Mutating an antibody Fv against carboxysome shell protein CcmK4

The target was carboxysome shell protein CcmK4 from Synechocystis sp.: SAQSAVGSIETIGFPGILAAADAMVKAGRITIVGYIRAGSARFTLNIRGDVQEVKTAMAAGIDAINRTEGADVKTWVIIPRPHENVVAVLPIDFSPEVEPFREAAEGLNRR

The starting antibody Fv, numbered sequentially along each chain, was: VH: QVQLQESGPGLVKPSQTLSLTCSFSGFSLSTIGIGIGWIRQPSGKGLEWLAYIKYDDEKYYNPSLKSRLTISKDTSKNQVSLKITSVTAADTAVYFCARDKSRALQYWGQGTLVTVSS VL: DIQMTQSTSSLSASVGDRVTITCRASQRIGYNLAWYQQKPGKAVKLLIYYAFVRASGVPSRFSGSGSGTDYTLTISSLQQEDFATYFCQQIDELPRTFGQGTKLEIK

Computed backbone of the complex, before any changes:
């Protein structure tokens, strides 16, 4: 957590966020840590990883949304070192369900 | 294949209204997130953003020109129109239309030259 | 209006060189910047948007960086077809103003 960047992207349309999620995990060594559904078909996707990997993934996600007809990128942000208080409160931290994907994505020592 | 083409009068006299049409194919302006923008480039000079119109008919104008500009669309004909009233020599330029998505101008037409001269 | 400044109007380089073109905004615009390539007789081409996102079909030798007021477009190994004029554009607020352009000439 202390060394992980966070990327967050909001889109219109579920097909767009699906395309973004898949493109991101394939393009960068990042972990998807959650998503938020809001009204009016708005979806937010949160990713974690090294800052350069998050940038690579974000670029791929934005491109995937823009190639999806009917989808639109509303906003996005990359925070290289989110404050621990922010991680403690917002849904941007790793959970037990995603930890195996964190280990694989970050290249943490496998033996 | 996305294509855009501008058409205009070529020559316009000062004080008249310049009318431009952007005809496009390969996409629909009714698609969420899509817009059409107009940009101009005076000879040997940089690019100036003029206006754009979105799929939901929201319209945006360059504030320095807003009182003279009108943008409209005809989705069934795949056309967007721009009118510039009270033209002067300063309006002489190549005029481009381009498809907008995610605030970037993805695909541009080849441009059409408009000369304002008496 | 946000002023976009490309301090270099013309640049000469050889095929294979690493070339950097710069753009400065008069206020912070975050990642809200696009880069375009203009060649005589061809349609203007979007290269980069959101400061670092490469547009579809753009060769990997093109990259962008910056996140405040100072932005760069980098061509990692210049090719003969990269002779063109390059414009930055801020896409943060209206009107979406352009820089004056940098003409890249290949020796």
């Amino acid at each position: 957590s202390a060394q992980s960047a966070v990327g967050s992207i909001e889109t219109i349309g579920f097909p767009g966020i699906l395309a973004a999620a898949d493109a991101m995990v394939k393009a960068g060594r990042i972990t998807i840590v959650g998503y938020i559904r809001a009204g009016s078909a708005r979806f937010t996707l949160n990713i974690r990883g090294d800052v350069q990997e998050v940038k690579t993934a974000m670029a791929a996600g934005i491109d995937a949304i823009n190639r999806t007809e009917g989808a639109d990128v509303k906003t996005w942000v990359i925070i290289p070192r989110p404050h621990e208080n922010v991680v403690a409160v917002l849904p941007i931290d790793f959970s037990p369900e995603v930890e195996p994907f964190r280990e694989a994505a970050e290249g943490l020592n496998r033996r | 294949q996305v294509q855009l083409q501008e058409s205009g009068p070529g020559l316009v006299k000062p004080s008249q209204t310049l009318s431009l049409t952007c005809s496009f194919s390969g996409f629909s302006l009714s698609t969420i997130g899509i817009g059409i923008g107009w940009i101009r480039q005076p000879s040997g000079k940089g690019l100036e953003w003029l206006a754009y119109i979105k799929y939901d008919d929201e319209k945006y104008y360059n504030p320095s020109l807003k009182s003279r500009l009108t943008i409209s669309k005809d989705t069934s004909k795949n056309q967007v129109s721009l009118k510039i009233t009270s033209v002067t020599a300063a309006d002489t330029a190549v005029y481009f239309c381009a498809r907008d998505k995610s605030r970037a101008l993805q695909y541009w037409g080849q441009g059409t030259l408009v000369t304002v001269s008496s | 209006d946000i002023q976009m400044t490309q301090s270099t109007s013309s640049l000469s380089a050889s095929v294979g060189d690493r070339v950097t073109i710069t753009c400065r905004a008069s206020q912070r615009i975050g990642y809200n910047l696009a880069w375009y390539q203009q060649k005589p007789g061809k349609a203007v081409k979007l290269l980069i948007y959101y400061a670092f996102v490469r547009a579809s079909g753009v060769p990997s030798r093109f990259s962008g960086s910056g996140s405040g007021t100072d932005y760069t477009l980098t061509i990692s190994s210049l090719q003969q077809e990269d002779f063109a004029t390059y414009f930055c554009q801020q896409i943060d607020e209206l009107p979406r103003t352009f820089g004056q352009g940098t003409k890249l000439e290949i020796k």

All structures and outcomes here are computed predictions, and real binding may differ.

The first trial combined heavy-chain p.Ile32Ser/p.Lys101Gln with light-chain p.Tyr49Asn/p.Val53Leu. Heavy-chain Ile32 had touched target Gly70, and Lys101 had hydrogen-bonded to the backbone of target Asn66 and Ala71. Light-chain Tyr49 had bonded to target Asn66 and shared target Ile62 with Val53, which also met target Ala59. The set was predicted to be strongly deleterious. No reliable pose emerged, perhaps because so many contacting side chains changed together.

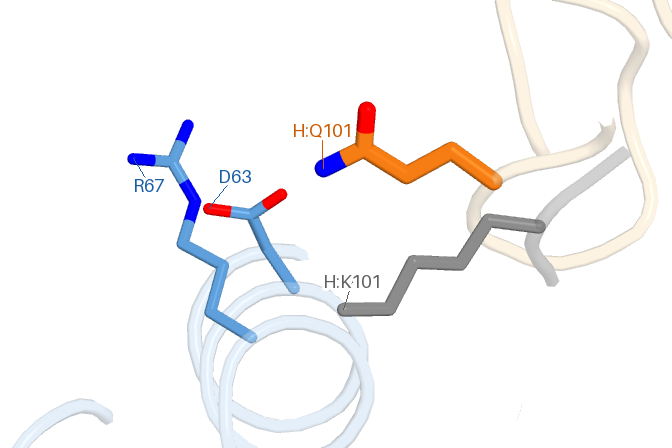
Heavy-chain p.Lys101Gln near target Asp63 and Arg67, with the old binder overlaid on the new pose (old side chain gray, new orange, target blue). Only one of the repeated predictions is pictured each time, with dashes for its possible hydrogen bonds; the text counts only contacts that most of the models share.

Next came heavy-chain p.Ile36Val/p.Ser102Asn and light-chain p.Phe52Tyr. Ile36 had made no stable contact, Ser102 had bonded to target Asn66, and Phe52 had rested against target Lys55, Ala59 and Trp76. This was predicted to be deleterious. Asn102 kept the bond and reached target Val73, while Tyr52 traded target Ala59 for a backbone bond to Lys55. Losses elsewhere may have mattered more: heavy-chain Lys101 released target Ala71, and light-chain Val53 left target Ile62.

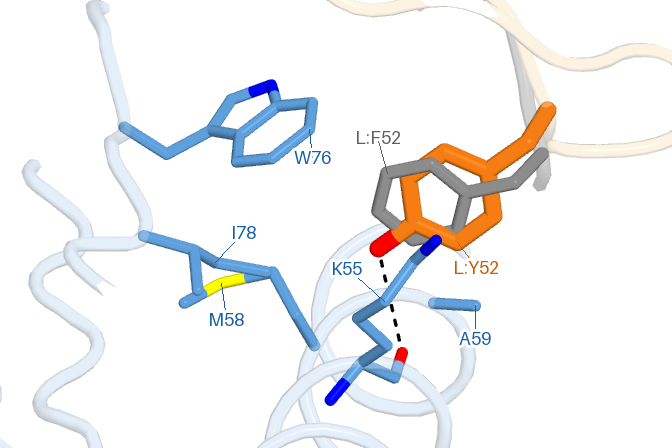
Light-chain p.Phe52Tyr beside target Lys55, Ala59 and Trp76.

The third trial introduced heavy-chain p.Lys54Glu and light-chain p.Tyr31Asp/p.Val53Ile/p.Glu93Arg. Of these, only Tyr31, on target Trp76, and Val53, on target Ala59 and Ile62, had made steady contact. A strongly deleterious effect was predicted, and the binder could not be placed with confidence. Putting a carboxylate where an aromatic ring had met tryptophan was one plausible cause.

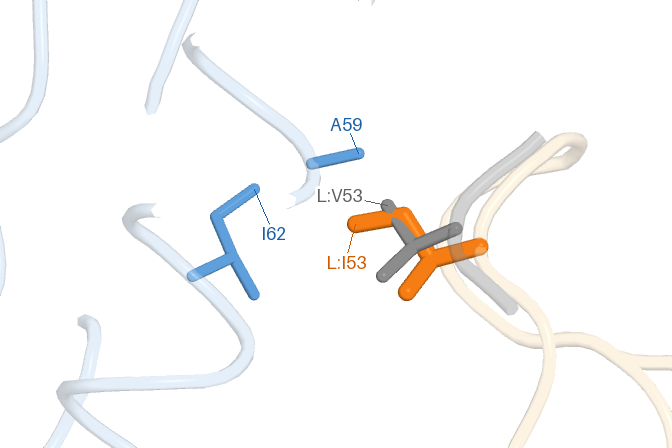
Light-chain p.Val53Ile beside target Ala59 and Ile62.

Heavy-chain p.Arg103Lys and light-chain p.Phe52Met/p.Asp92Glu followed. Phe52 alone had engaged the target, at Lys55, Ala59 and Trp76. The trio was predicted to be slightly beneficial, and this design replaced the starting one as the incumbent. Met52 retained target Lys55 and Trp76. Flexible methionine may have fitted well between a lysine stem and an indole ring, although either conservative swap could have contributed.

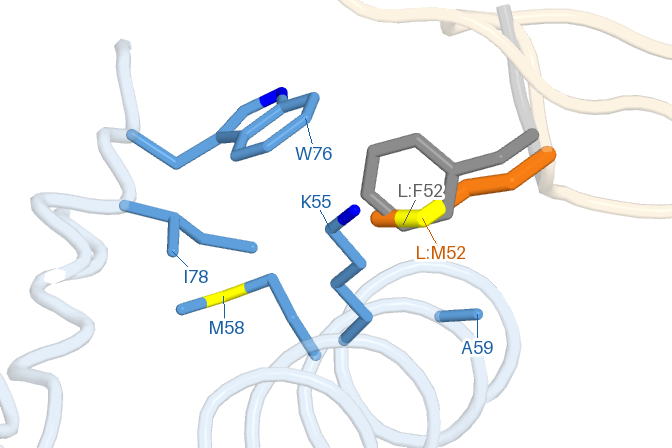
Light-chain p.Phe52Met near target Lys55, Met58 and Trp76.

The fifth trial paired heavy-chain p.Ile36Val/p.Lys59Ile with light-chain p.Met52Tyr/p.Glu92Asp. Only Met52 had been in steady contact, with target Lys55 and Trp76. The prediction was neutral, so the incumbent stayed. Tyr52 added target Ala59 and a backbone bond to Lys55, while heavy-chain Ser102 and light-chain Ser56 bonded to target Asp72 and Arg67, respectively. Heavy-chain Lys101 stopped packing against target Asn66. The extra hydrogen bonds may merely have repaid the cost of displacing water.

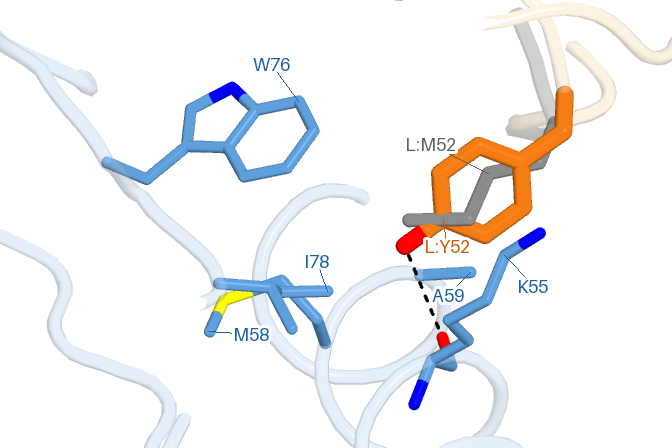
Light-chain p.Met52Tyr beside target Lys55, Ala59 and Trp76.

Heavy-chain p.Ile36Val/p.Asp100Val/p.Ser102Asn and light-chain p.Leu94Ile altered Ser102, a hydrogen-bond partner of target Asn66, along with positions lacking stable contacts. These too were predicted to be neutral and were dropped. Asn102 preserved the bond, but heavy-chain Lys101 lost its contacts with target Asn66 and Ala71, suggesting that the larger asparagine disturbed its neighbour.

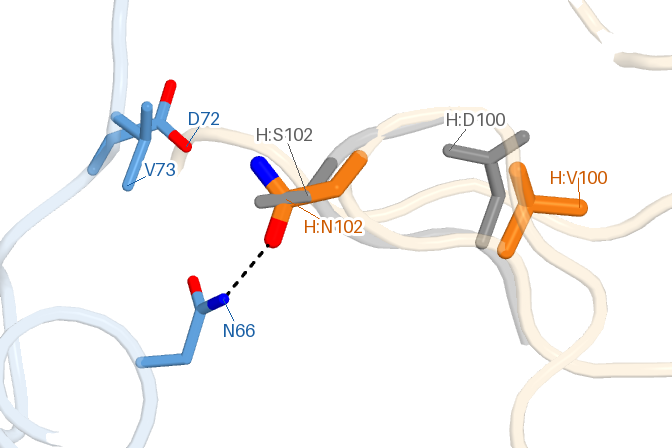
Heavy-chain p.Asp100Val/p.Ser102Asn with target Asn66, Asp72 and Val73.

The seventh trial made heavy-chain p.Lys101Asn and light-chain p.Tyr31Phe/p.Tyr50Val/p.Arg54His. Lys101 had held target Asn66 and Ala71, both tyrosines had met target Trp76, Tyr50 had also covered target Ile62, and Arg54 had grazed target Asp63. The combination was predicted to be highly deleterious and gave no dependable pose. Shortening Lys101 and Tyr50 probably removed needed reach and nonpolar surface.

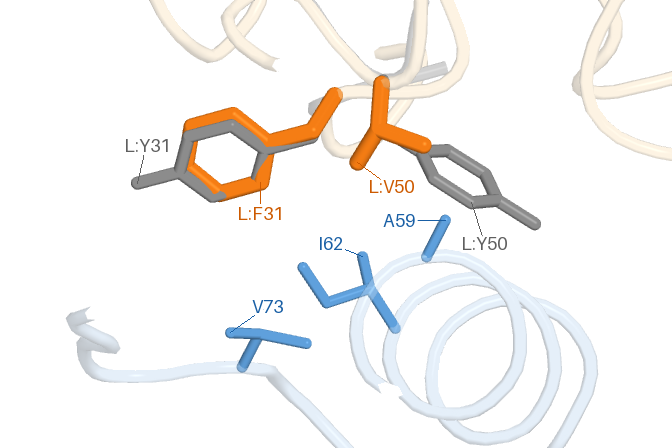
Light-chain p.Tyr31Phe/p.Tyr50Val with target Ala59, Ile62 and Val73, the old binder overlaid on the new pose.

In heavy-chain p.Lys59Ile/p.Tyr60Ala with light-chain p.Met52Phe/p.Glu92Asp, the contacting residue replaced was Met52, on target Lys55 and Trp76. A neutral prediction left the incumbent in place. Phe52 regained target Ala59, heavy-chain Thr31 bonded to target Glu69, and light-chain Ser56 met target Arg67, so a wider footprint alone brought no advantage.

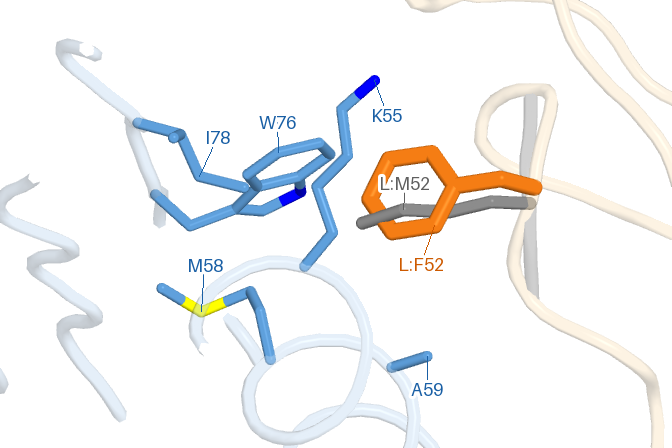
Light-chain p.Met52Phe near target Lys55, Ala59 and Trp76.

The ninth trial joined heavy-chain p.Glu58Asp/p.Lys103Arg to light-chain p.Met52Tyr/p.Ala55Phe. Again, only Met52 had lain against the target, at Lys55 and Trp76. The mutations were predicted to be neutral and were not kept. Tyr52 once more bonded to the backbone of target Lys55, and heavy-chain Ser102 to target Asp72, while heavy-chain Lys101 exchanged packing for a backbone bond at target Asn66. Tyrosine appeared tolerated without being preferred.

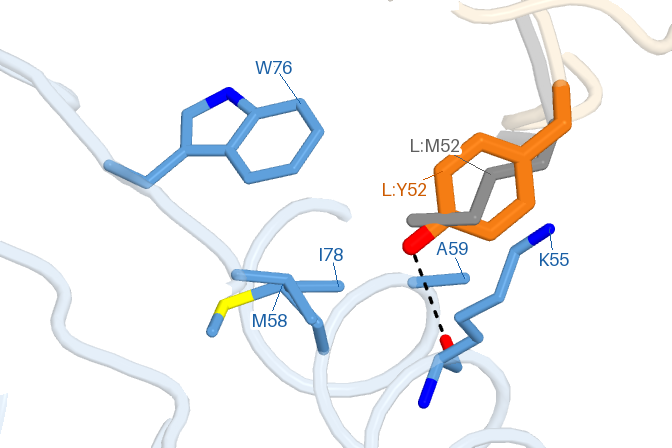
Light-chain p.Met52Tyr among target Lys55, Met58 and Trp76.

Heavy-chain p.Ser102Thr and light-chain p.Tyr31Asp/p.Met52Phe came next. Ser102 had bonded to target Asn66, Tyr31 had touched target Trp76, and Met52 had spanned target Lys55 and Trp76. The predicted effect was severely deleterious, leaving the pose uncertain. Since phenylalanine had been tolerated at light-chain position 52, suspicion fell on Asp31 or the branched Thr102.

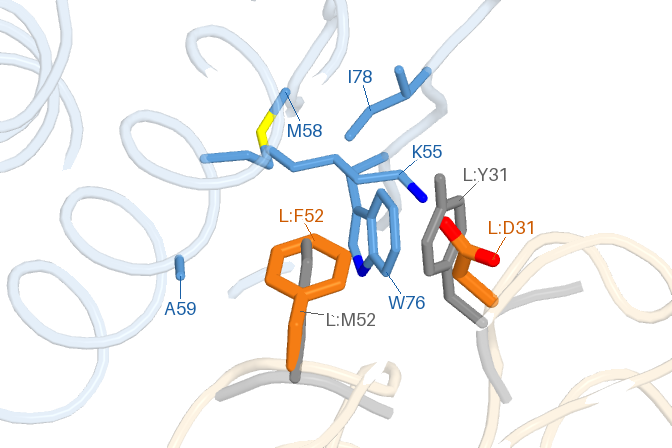
Light-chain p.Tyr31Asp/p.Met52Phe with target Lys55, Trp76 and Ile78.

The eleventh trial made heavy-chain p.Asp100Val and light-chain p.Leu94Ile, where neither original residue had steadily touched the target. Predicted to be beneficial, the pair entered the incumbent. Neither new side chain formed a stable contact, so contacts did not explain the gain; an effect on loop shape was possible. The same pair had appeared in the sixth trial, where heavy-chain p.Ile36Val/p.Ser102Asn apparently cancelled its benefit.

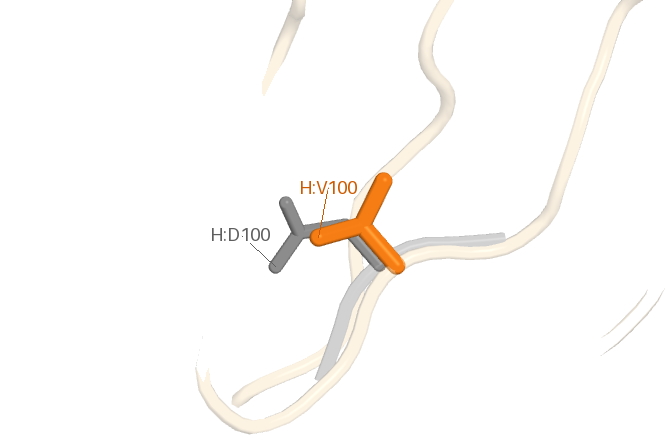
Heavy-chain p.Asp100Val, with no target residue close enough to draw.

Heavy-chain p.Ile34Met was then combined with light-chain p.Tyr31Asp/p.Val53Ile. Ile34 had no lasting contact, whereas Tyr31 now lay against target Trp76 and Ile78, and Val53 against target Ala59 and Ile62. This was predicted to be strongly deleterious, with no trustworthy pose. Every design carrying light-chain Asp31 had fared likewise, consistent with a nonpolar patch disfavoring charge, though that mutation was never tested alone.

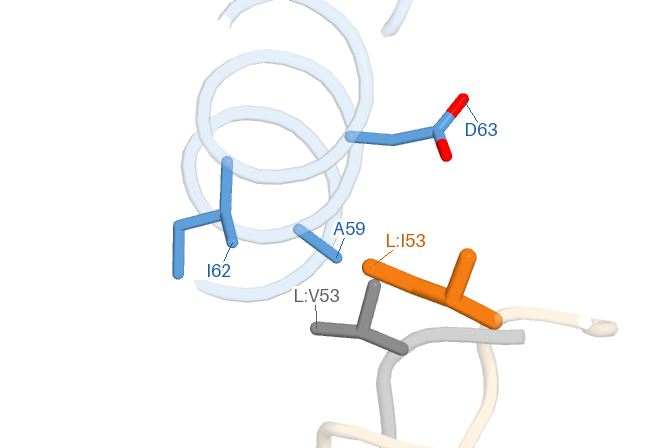
Light-chain p.Val53Ile near target Ala59, Ile62 and Asp63.

The thirteenth trial restored starting residues through heavy-chain p.Val100Asp and light-chain p.Met52Phe/p.Glu92Asp. Only Met52 had been in steady contact, by now with target Lys55, Ala59 and Trp76. The reversions were predicted to be deleterious. Phe52 kept the same partners, and the heavy chain even gained contacts with target Ile12, Thr68 and Glu69. Contacts thus left the decline unexplained, but it fitted an indirect benefit from Val100.

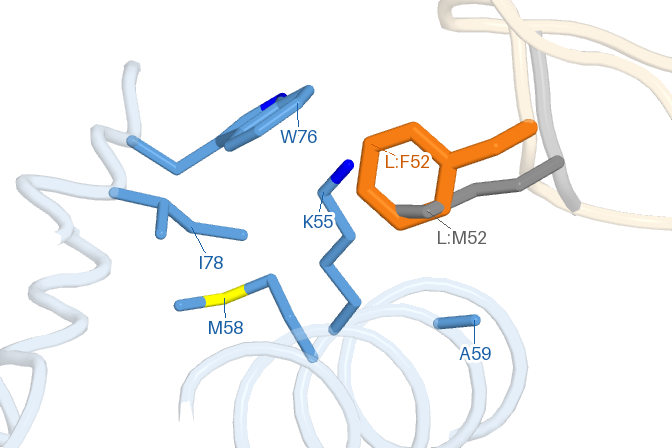
Light-chain p.Met52Phe beside target Lys55, Ala59 and Trp76.

Heavy-chain p.Ile34Leu/p.Lys59Ile changed residues without stable target partners. The effect was predicted to be neutral, and the incumbent remained. The replacements likewise found no partners, which may explain the indifference, although heavy-chain Ile32 reached target Ile12 and light-chain Val53 reached target Asp63.

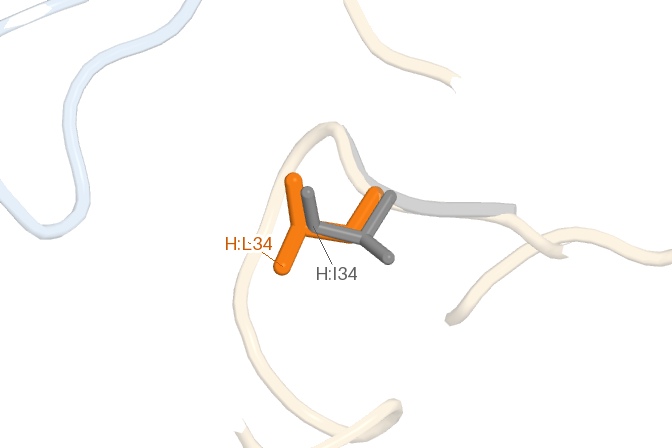
Heavy-chain p.Ile34Leu, with no target residue within drawing range.

The fifteenth trial, heavy-chain p.Ile36Val/p.Tyr60Ala, trimmed side chains that had also lacked steady contact. It was predicted to be neutral and was set aside. Both positions stayed off the interface, while heavy-chain Ile32 picked up target Ile12 and Asp72. This tolerance of Val36 made heavy-chain Asn102 the likelier burden in the second and sixth trials.

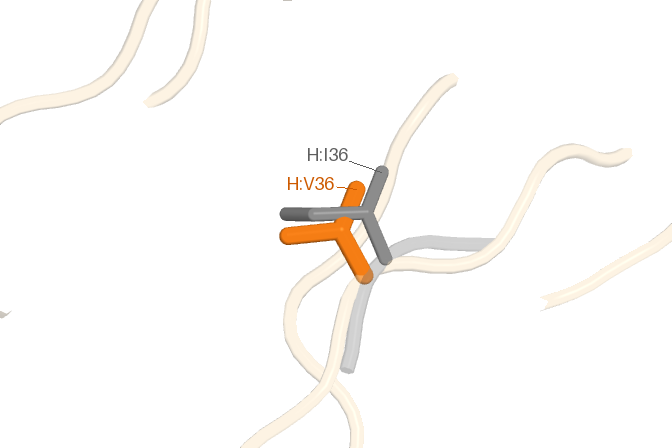
Heavy-chain p.Ile36Val, with no target residue near enough to show.

Heavy-chain p.Ile32Gln/p.Gly33Asn arrived with light-chain p.Met52Thr. Ile32 had brushed target Gly70, Ala71 and Asp72, Gly33 had skimmed that same Asp72, and Met52 had covered target Lys55, Ala59 and Trp76. The prediction was strongly deleterious, and no convincing pose was found. Threonine may have been too short for its patch, or the new amides may have disturbed the first heavy-chain loop.

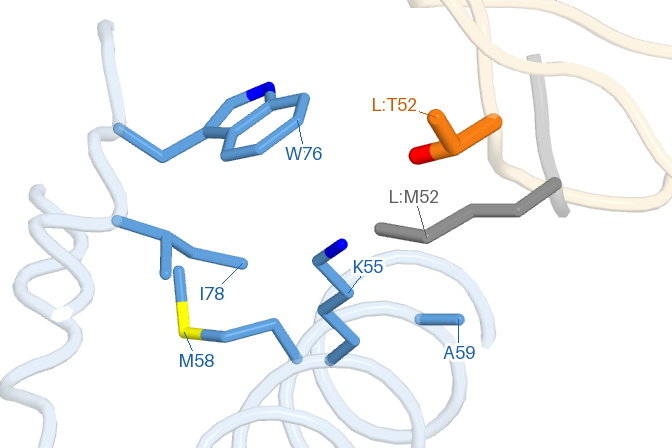
Light-chain p.Met52Thr near target Lys55, Ala59 and Trp76.

The seventeenth trial combined heavy-chain p.Lys59Ile/p.Tyr60Ala with light-chain p.Ala55Phe/p.Glu93Ser, all at positions without stable target contact. The set was predicted to be slightly beneficial and was carried forward. None of the new residues engaged the target. Heavy-chain Ile32 gained target Ile12, but it had done so in neutral and deleterious trials too, so the cause remained unclear.

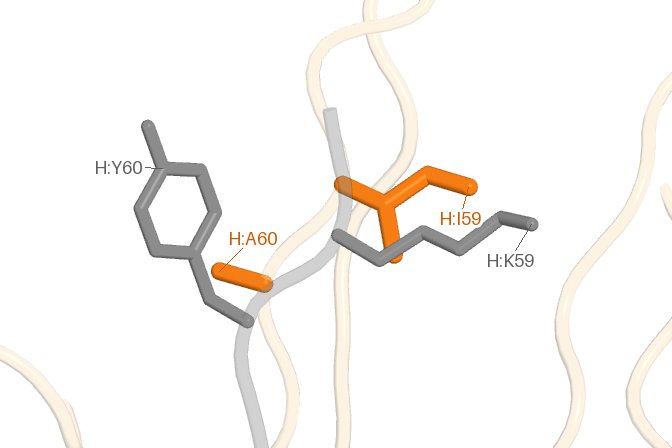
Heavy-chain p.Lys59Ile/p.Tyr60Ala, with no target residue close enough to draw.

That design was the best overall, with a confidently modelled interface and a large predicted improvement over the start. It carried heavy-chain p.Lys59Ile/p.Tyr60Ala/p.Asp100Val/p.Arg103Lys and light-chain p.Phe52Met/p.Ala55Phe/p.Asp92Glu/p.Glu93Ser/p.Leu94Ile.

Its sequence was: VH: QVQLQESGPGLVKPSQTLSLTCSFSGFSLSTIGIGIGWIRQPSGKGLEWLAYIKYDDEIAYNPSLKSRLTISKDTSKNQVSLKITSVTAADTAVYFCARVKSKALQYWGQGTLVTVSS VL: DIQMTQSTSSLSASVGDRVTITCRASQRIGYNLAWYQQKPGKAVKLLIYYAMVRFSGVPSRFSGSGSGTDYTLTISSLQQEDFATYFCQQIESIPRTFGQGTKLEIK

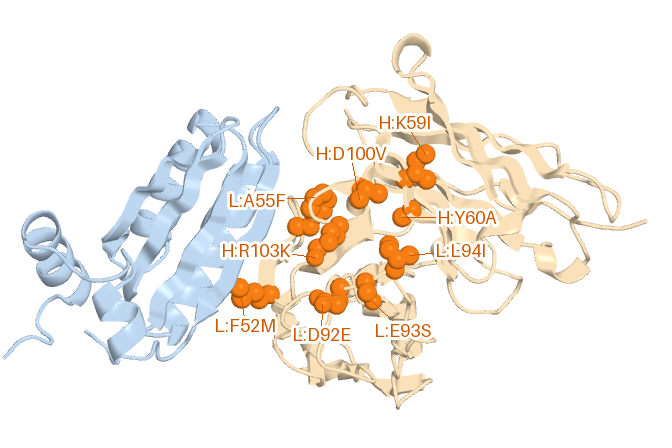
The final complex, with the target pale blue, the binder pale orange and side chains that differ from the start as orange spheres.

Against CcmK4, the predictions favored an aromatic and nonpolar light-chain surface over the target's helix and strand: Tyr31 on target Trp76, Tyr50 on target Ile62 and Trp76, Tyr49 on target Ile62, and compact Val53 on target Ala59 and Ile62. Light-chain position 52 suited a sizeable, mostly nonpolar side chain against target Lys55 and Trp76, with methionine retained and aromatic rings sometimes tolerated. The favored polar contacts centred on target Asn66, which hydrogen-bonded to light-chain Tyr49 and the small heavy-chain Ser102, while the long heavy-chain Lys101 lay against it and bonded to the backbone of target Ala71. Heavy-chain Ile32 added a nonpolar contact with target Ile12.

The predictions disfavored combinations that replaced those tyrosines, notably with aspartate at light-chain position 31, or that enlarged light-chain Val53, shortened heavy-chain Lys101 or made heavy-chain Ile32 polar. Enlarging heavy-chain Ser102 never accompanied a gain. Because mutations always came in groups, these individual preferences remained inferences. The clearest predicted gain came from keeping the contacting residues and changing loop positions around them, with heavy-chain Val100 and light-chain Ile94 together.